Side-chain swaps in a nanobody against YwnA

The target was the HTH-type transcriptional regulator YwnA from Alphaproteobacteria.

Target sequence: MAANSLLASAVQALCVIAWRGAEGANAELLARSLDTNPVVVRRILKALERNGLVRLRPGRHGGVELSRSPADISLDEVYRAVEPKGALFVLRERGNARCPVQRAMTVALPPVFRAADEAVADVLRQTSLAMLAQQAAPPG

Starting nanobody, numbered sequentially: QVQLQESGGGLVQPGGSLRLSCAASGDISSAYNQGWYRQSPGKQRELVATIAKIGLTQHVYSVKGRFTISRENAKNAWYLQMNSLKPEDTGVYYCHAKLSRYGNSWGQGTQVTVSS

This is the structural model for those sequences.
């Protein structure tokens, strides 16, 4: 499961927004927290906005805020927002269609992969953003 | 549908301990998580600790190392062991179960007072 740090980055960004509260957050603040550039952060924020988790306000008074209470945002929702295809396992793109085993796997593997994906989603549903954000020391 | 009832609150001196219990009226093993919240005078209700369906526990910063959430699924019960209590821990403690994405069940609350 290489390079799946996108969920961790999205969760941390959301936790910083929740942690900041009324003081507000923007892409530059989030980039500093994640130790990354603002372009990466804006891409994450756009995915989160598309899925109703944040609101982006452009302009000099702009920034980012949560669209819902941190208690009502599950990690599964964050995962779906930043990994919209959601699949941990996919069939190979190529295979020998004359092979009976190849043909059988095209039918047999997808339900197994869906069950695995649902098990992961089920675990992620058990944790809210609030549960994570509130493990950090309060501001000030 | 599911009803929750807290017990174990009371008056205790700073540095003391209390153990809160929450009893559910029915099977709660399928809930996403159970938890404890508290409300201090003049403040909003805040999270204290949670235990996920799979058993993962989480505690907020102010209570980490002092409070421990635990659960007995066979009894439809979960607990909050509160050690090294401080005056700022004073408040009404509520147990909670997250039954579904929008489904919540709350207890009526039990008073915890930490005072010299």
């Amino acid at each position: 499961m290489a390079a799946n740090s996108l969920l961790a980055s999205a969760v941390q960004a959301l936790c910083v927004i929740a942690w900041r509260g009324a003081e507000g957050a923007n892409a530059e603040l989030l980039a500093r927290s994640l130790d990354t550039n603002p372009v990466v952060v804006r891409r994450i924020l756009k995915a989160l906005e598309r899925n109703g988790l944040v609101r982006l306000r452009p302009g000099r008074h702009g920034g980012v805020e949560l669209s819902r209470s941190p208690a009502d945002i599950s990690l599964d929702e964050v995962y779906r927002a930043v990994e919209p295809k959601g699949a941990l396992f996919v069939l190979r793109e190529r295979g020998n269609a004359r092979c009976p085993v190849q043909r059988a796997m095209t039918v047999a593997l997808p339900p197994v992969f869906r069950a695995a994906d649902e098990a992961v989603a089920d675990v992620l549903r058990q944790t809210s953003l609030a549960m994570l954000a509130q493990q950090a020391a309060p501001p000030g | 549908q599911v009803q929750l009832q807290e017990s174990g609150g009371g008056l205790v001196q700073p540095g003391g301990s209390l153990r809160l219990s929450c009893a559910a009226s029915g099977d709660i093993s399928s809930a996403y998580n159970q938890g404890w919240y508290r409300q201090s005078p003049g403040k909003q209700r805040e999270l204290v600790a949670t235990i996920a369906k799979i058993g993962l526990t989480q505690h907020v910063y102010s209570v980490k190392g002092r409070f421990t959430i635990s659960r007995e699924n066979a009894k439809n019960a979960w607990y909050l062991q509160m050690n090294s209590l401080k005056p700022e821990d004073t408040g009404v403690y509520y147990c909670h179960a997250k039954l579904s994405r929008y489904g919540n069940s709350w207890g009526q609350g039990t008073q915890v007072t930490v005072s010299s």

All structures, and every judgment of how a swap affected binding, came from computation rather than measurement.

The first trial applied p.Asn33Gln + p.Lys98Arg to the nanobody. Asn33, in CDR1, had hydrogen-bonded to the backbone of target Gln126 and touched Met131, while Lys98, in CDR3, grazed target Asp72. Predicted affinity fell sharply, and the variant could not be placed reliably. The longer glutamine may have overshot the backbone partner.

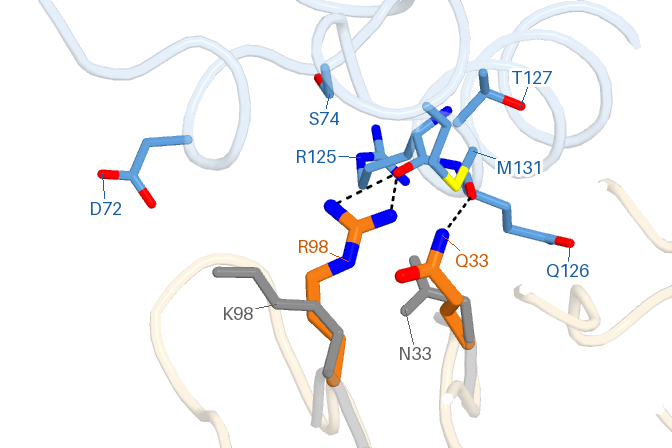
The p.Asn33Gln + p.Lys98Arg swaps near target Asp72, Gln126 and Met131, with old side chains gray, new ones orange and target residues blue. These views use one predicted model apiece and draw its polar contacts as dashes; the discussion ignores those that don't recur across predictions.

Trial 2 tested p.Tyr32Asp + p.Lys53Thr. Tyr32, in CDR1, had rested against target Arg125, and Lys53, in CDR2, had salt-bridged to target Asp122 and contacted Gln126. The modelled interaction got much weaker, with no dependable pose. Threonine cannot form that salt bridge and aspartate lacks a ring, so either loss could have mattered.

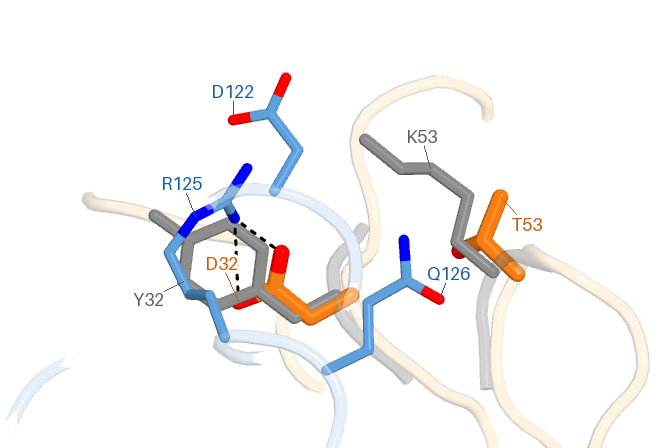
The p.Tyr32Asp + p.Lys53Thr swaps with target Asp122, Arg125 and Gln126.

In trial 3, p.Tyr32Phe + p.Asn33Asp altered the neighbors that met target Arg125, Gln126 and Met131. The pair was predicted to diminish binding greatly and left the placement uncertain. Aspartate, unlike asparagine, cannot donate a hydrogen bond to a backbone carbonyl, which offered one explanation.

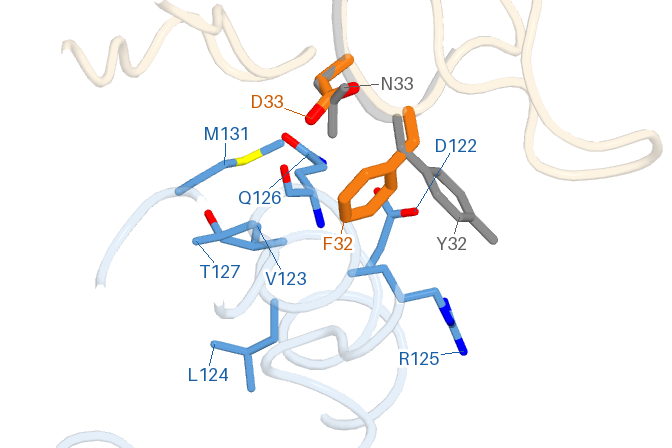
The p.Tyr32Phe + p.Asn33Asp variant laid onto the earlier pose, near target Arg125, Gln126 and Met131.

Trial 4 combined p.Asn33Tyr + p.Ile54Asn. Asn33 had met target Gln126 and Met131, while Ile54, in CDR2, had contacted target Val123 and Gln126. Predicted affinity rose, and this variant replaced the starting design as the incumbent. In a shifted pose, Tyr33 hydrogen-bonded to the backbone of target Ala71 and lay against Gln126, Ser128 and Met131. Asn54 kept a backbone hydrogen bond to target Gln126 but left Val123. Nanobody Tyr32 gained a hydrogen bond to target Arg125, and nanobody Tyr61 lost its backbone bond to target Gln134. The new ring's broad contact plausibly outweighed the losses, though neither swap was tested alone.

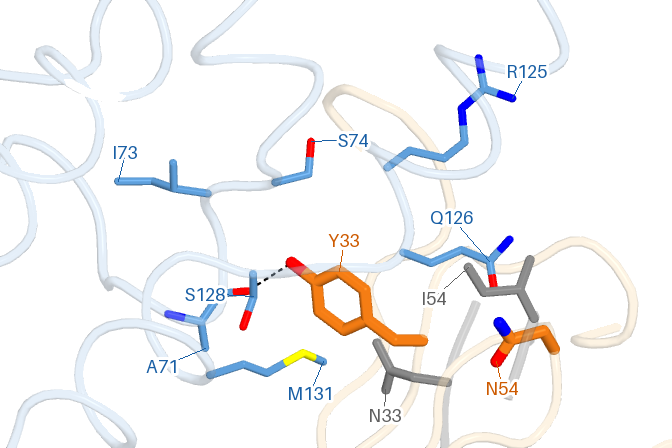
The p.Asn33Tyr + p.Ile54Asn swaps with target Ala71, Gln126, Ser128 and Met131.

Trial 5 introduced p.Asn54Gln + p.Lys98Tyr. Asn54 had bonded to target Gln126, and Lys98, though near the like-charged target Arg68, had engaged Asp72 and salt-bridged to Glu77. The swaps were predicted to weaken binding severely, and no trustworthy complex emerged. Removing a positive charge beside these acidic residues may have contributed.

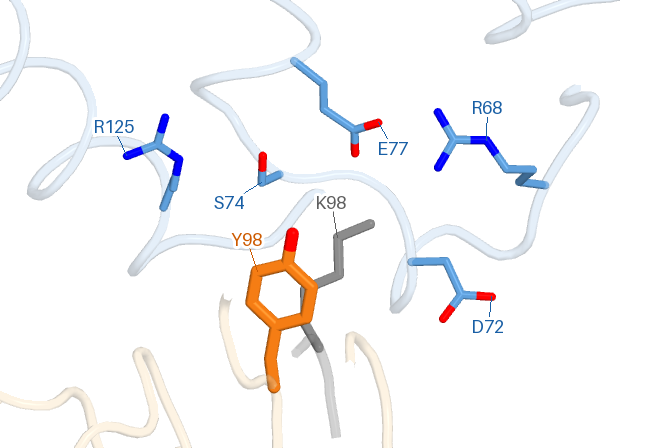
The p.Lys98Tyr swap with target Arg68, Asp72 and Glu77.

In trial 6, p.Thr50Phe + p.Lys53Arg replaced the CDR2 residues that touched target Met131 and paired with Asp122, respectively. The modelled interaction became far weaker, and the pose was unresolved. Arginine preserved the charge, so crowding by phenylalanine or the different shape of arginine seemed likelier causes.

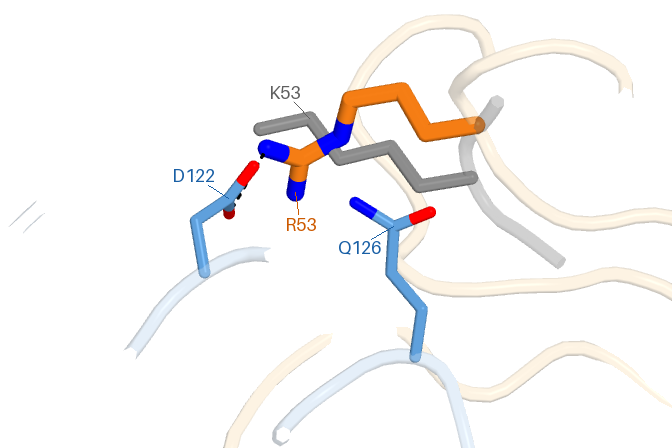
The p.Lys53Arg swap with target Asp122 and Gln126.

Trial 7 changed CDR3 through p.Lys98Asn + p.Asn104Asp. Both original residues had touched target Asp72, and the lysine also paired with Glu77. Predicted affinity dropped steeply, without a credible placement. Losing a positive charge and adding a negative one probably suited this acidic patch poorly.

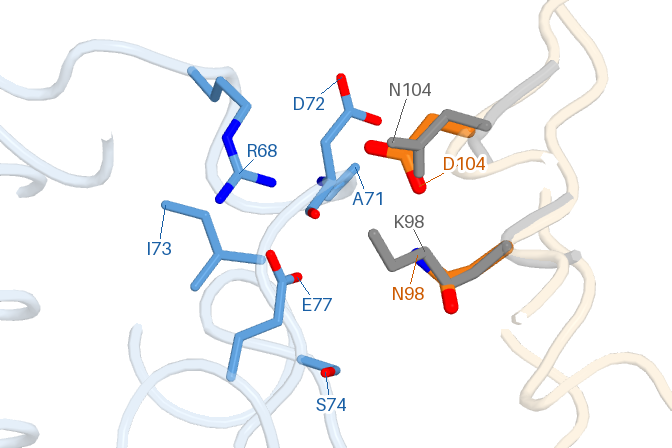
The p.Lys98Asn + p.Asn104Asp variant laid onto the earlier pose, near target Asp72 and Glu77.

Trial 8 made the swaps p.Tyr33Thr + p.Asn54Lys. Tyr33 had spanned target Ala71 to Met131, and Asn54 had sat against target Gln126. Binding was predicted to weaken greatly, and no reliable pose was found. Threonine was probably too short to replace the ring, although the added lysine could also have interfered.

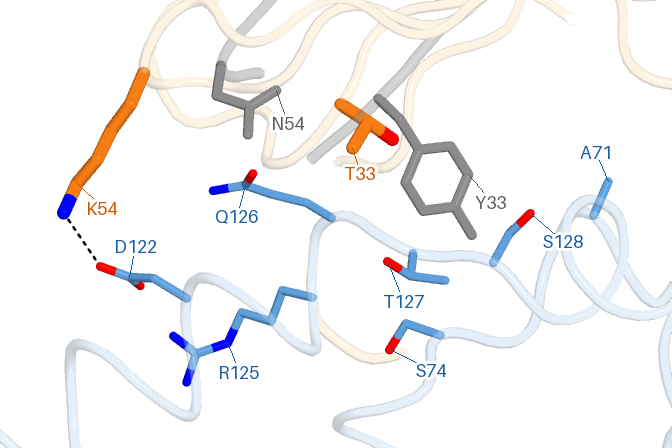
The p.Tyr33Thr + p.Asn54Lys swaps with target Ala71, Gln126 and Ser128.

Trial 9 applied p.Tyr32Phe + p.Tyr33Lys to the tyrosines that hydrogen-bonded to target Arg125 and Ala71, respectively. The modelled interaction weakened drastically, leaving the arrangement in doubt. Both hydroxyls were gone, and a positive charge near target Arg125 may have added to the cost.

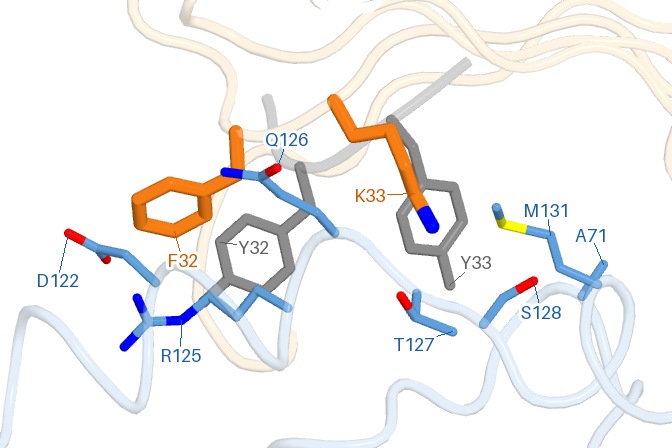
The p.Tyr32Phe + p.Tyr33Lys swaps with target Ala71, Arg125 and Met131.

In trial 10, p.Ile28Val + p.Tyr32Trp changed CDR1. Ile28 had made no lasting target contact, while Tyr32 had leaned on and hydrogen-bonded to target Arg125. The pair was predicted to boost binding and was carried forward. Trp32 lay against target Ser74 and Arg125 without the hydrogen bond, and Val28 stayed clear of the target. The larger ring, well suited to lying along arginine, was the likelier contributor, but an indirect effect of valine could not be excluded.

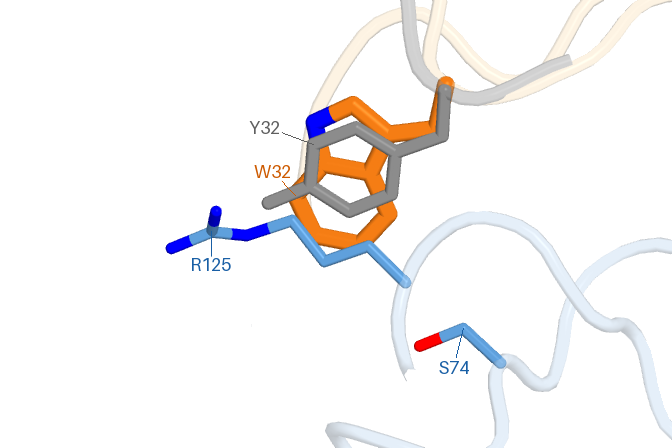
The p.Tyr32Trp swap with target Ser74 and Arg125.

Trial 11 tested p.Asn54Ile + p.Gln58Phe in CDR2, where Asn54 had contacted target Gln126 and Gln58 had touched target Met131. The modelled interaction got stronger, making this the incumbent. Ile54 regained target Val123, and Phe58 settled against target Thr127, Met131, Leu132 and Gln135. As the pose shifted, the backbones of nanobody His59 and Tyr61 bonded to target Gln135 and Gln134, respectively, while the CDR1 rings gave up target Ala71, Ser74 and Ser128. Better coverage of nonpolar surface probably explained the joint gain.

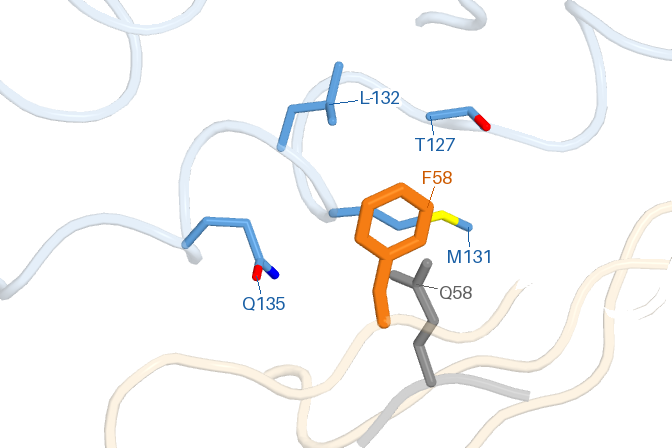
The p.Gln58Phe swap with target Thr127, Met131, Leu132 and Gln135.

Trial 12 introduced p.Trp32Glu + p.Arg101Asp. Trp32 had covered target Arg125, and Arg101, in CDR3, had salt-bridged to target Glu77. Predicted affinity fell. Both acidic replacements only brushed target Arg125, suggesting that opposite charge alone did not compensate for the lost ring and salt bridge.

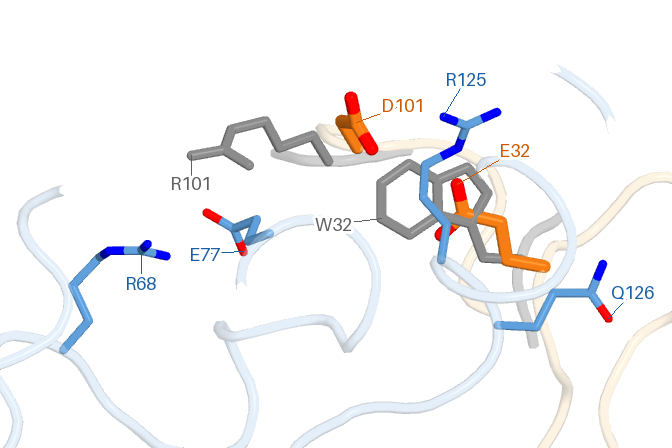
The p.Trp32Glu + p.Arg101Asp swaps with target Glu77, Arg125 and Gln126.

In trial 13, p.Trp32Tyr + p.Tyr33Asn restored the starting residues in place of the rings touching target Arg125, Gln126 and Met131. This was predicted to diminish binding. In a different pose, Tyr32 hydrogen-bonded to target Asp122 and touched Arg125 and Gln126, but Asn33 made no sustained contact. The larger side chains apparently mattered as a pair, even with Phe58 present.

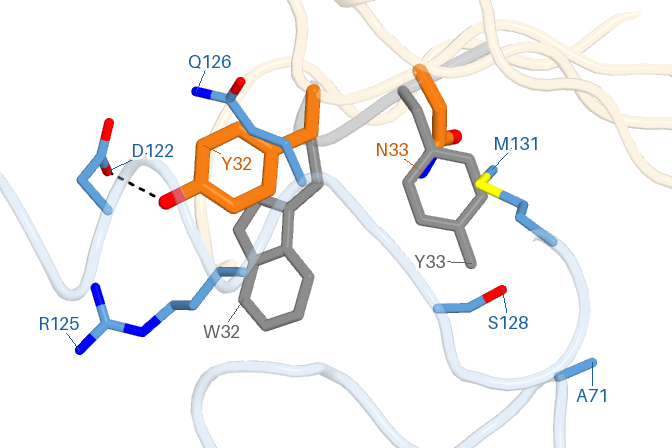
The p.Trp32Tyr + p.Tyr33Asn swaps with target Asp122, Arg125, Gln126 and Met131.

Trial 14 combined p.Tyr33Phe + p.Ala52Leu. Both old residues had touched target Gln126, and Tyr33 also met Met131. The modelled interaction got weaker. Phe33 retained only target Met131, while Leu52 reached both residues. Nanobody Ile54 no longer rested on target Gln126, and the salt bridge from nanobody Arg101 to target Glu77 disappeared. Leucine may have crowded its neighbors, though the missing hydroxyl could also have counted.

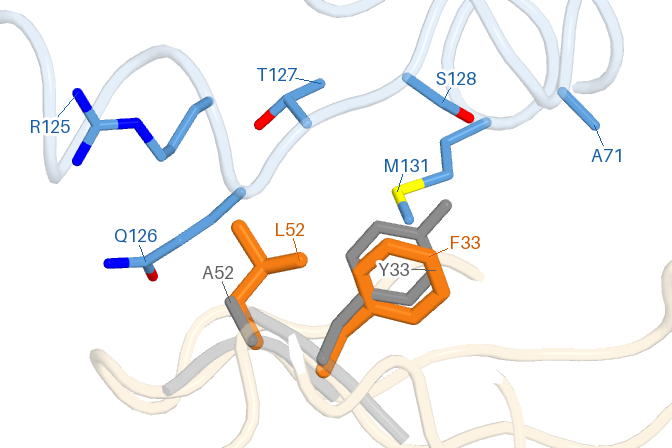
The p.Tyr33Phe + p.Ala52Leu swaps with target Gln126 and Met131.

Trial 15 applied p.Thr50Ser + p.Phe58Met. Thr50 had touched target Met131, and Phe58 had covered target Thr127, Met131, Leu132 and Gln135. Predicted affinity was essentially unchanged, and the incumbent was retained. Ser50 still met target Met131 and Met58 kept both Met131 and Leu132, although nanobody Leu47 lost target Gln134. Nonpolar contact at position 58 thus seemed more important than a ring.

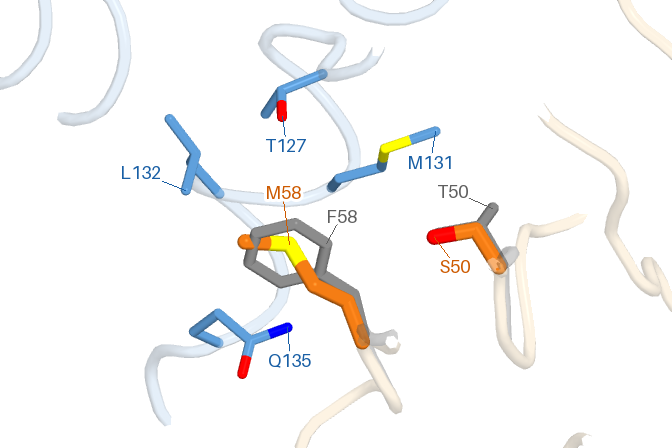
The p.Thr50Ser + p.Phe58Met swaps with target Thr127, Met131, Leu132 and Gln135.

In trial 16, p.Tyr33Ser + p.Phe58Arg replaced the rings that shared target Met131. The swaps were predicted to weaken binding substantially, and the complex could not be modelled with confidence. Serine offered little surface, and arginine presumably matched the nonpolar patch poorly.

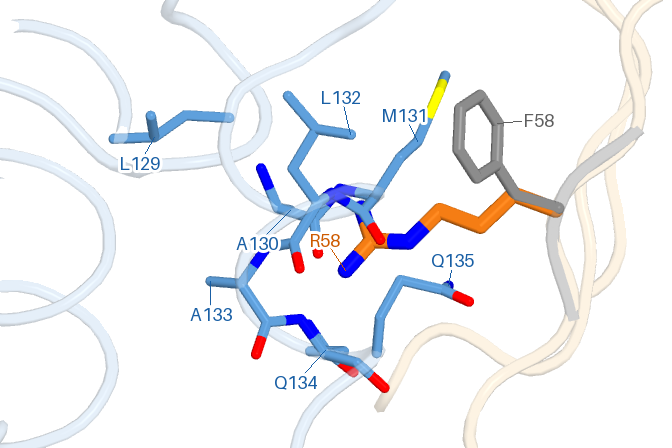
The p.Phe58Arg swap laid onto the earlier pose, near target Met131, Leu132 and Gln135.

Trial 17 tested p.Tyr33Ala + p.Ile54Asn. Tyr33 had contacted target Gln126 and Met131, and Ile54 had contacted target Val123 and Gln126. Predicted affinity fell heavily, with no convincing pose. Earlier incumbents had tolerated Asn54, which pointed toward the lost ring, although their pose had differed.

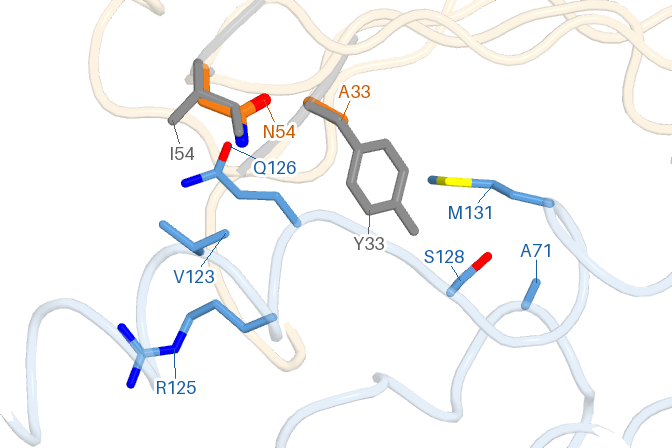
The p.Tyr33Ala + p.Ile54Asn variant laid onto the earlier pose, near target Val123, Gln126 and Met131.

The best design came from trial 11 and carried p.Ile28Val + p.Tyr32Trp + p.Asn33Tyr + p.Gln58Phe relative to the start. Its predicted binding was far stronger, with moderate confidence in the modelled interface.

Final nanobody: QVQLQESGGGLVQPGGSLRLSCAASGDVSSAWYQGWYRQSPGKQRELVATIAKIGLTFHVYSVKGRFTISRENAKNAWYLQMNSLKPEDTGVYYCHAKLSRYGNSWGQGTQVTVSS

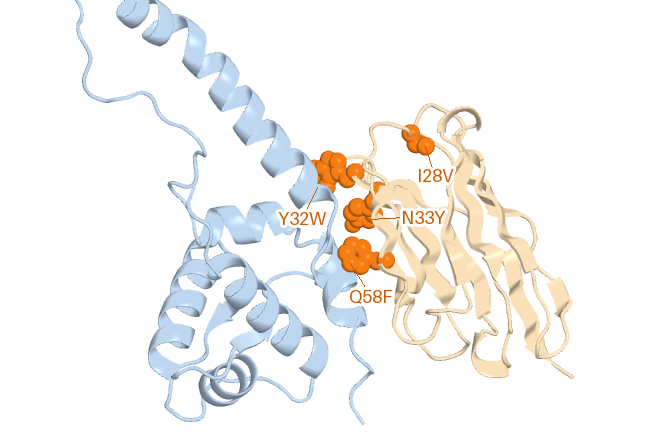
The whole final complex, with the target pale blue, the nanobody pale orange and side chains differing from the start as orange spheres.

Overall, the predictions favored a nanobody that covered the target from Asp122 to Gln135 with aromatic and nonpolar side chains. Tryptophan at nanobody position 32 suited target Arg125, and tyrosine at 33 suited target Gln126 and Met131. Isoleucine at 54 met target Val123, and phenylalanine or methionine at 58 covered target Met131 and Leu132. Nanobody Lys53 and Arg101 supplied positive partners for target Asp122 and Glu77, while nanobody residues 59 to 64 held target Gln134 and Gln135, partly through backbone hydrogen bonds. The predictions disfavored small or charged residues at nanobody position 33, acids at 32, bulk at 50 and 52, arginine at 58 and loss of positive charge in CDR3. Because every swap was made in a pair, these preferences remained inferences.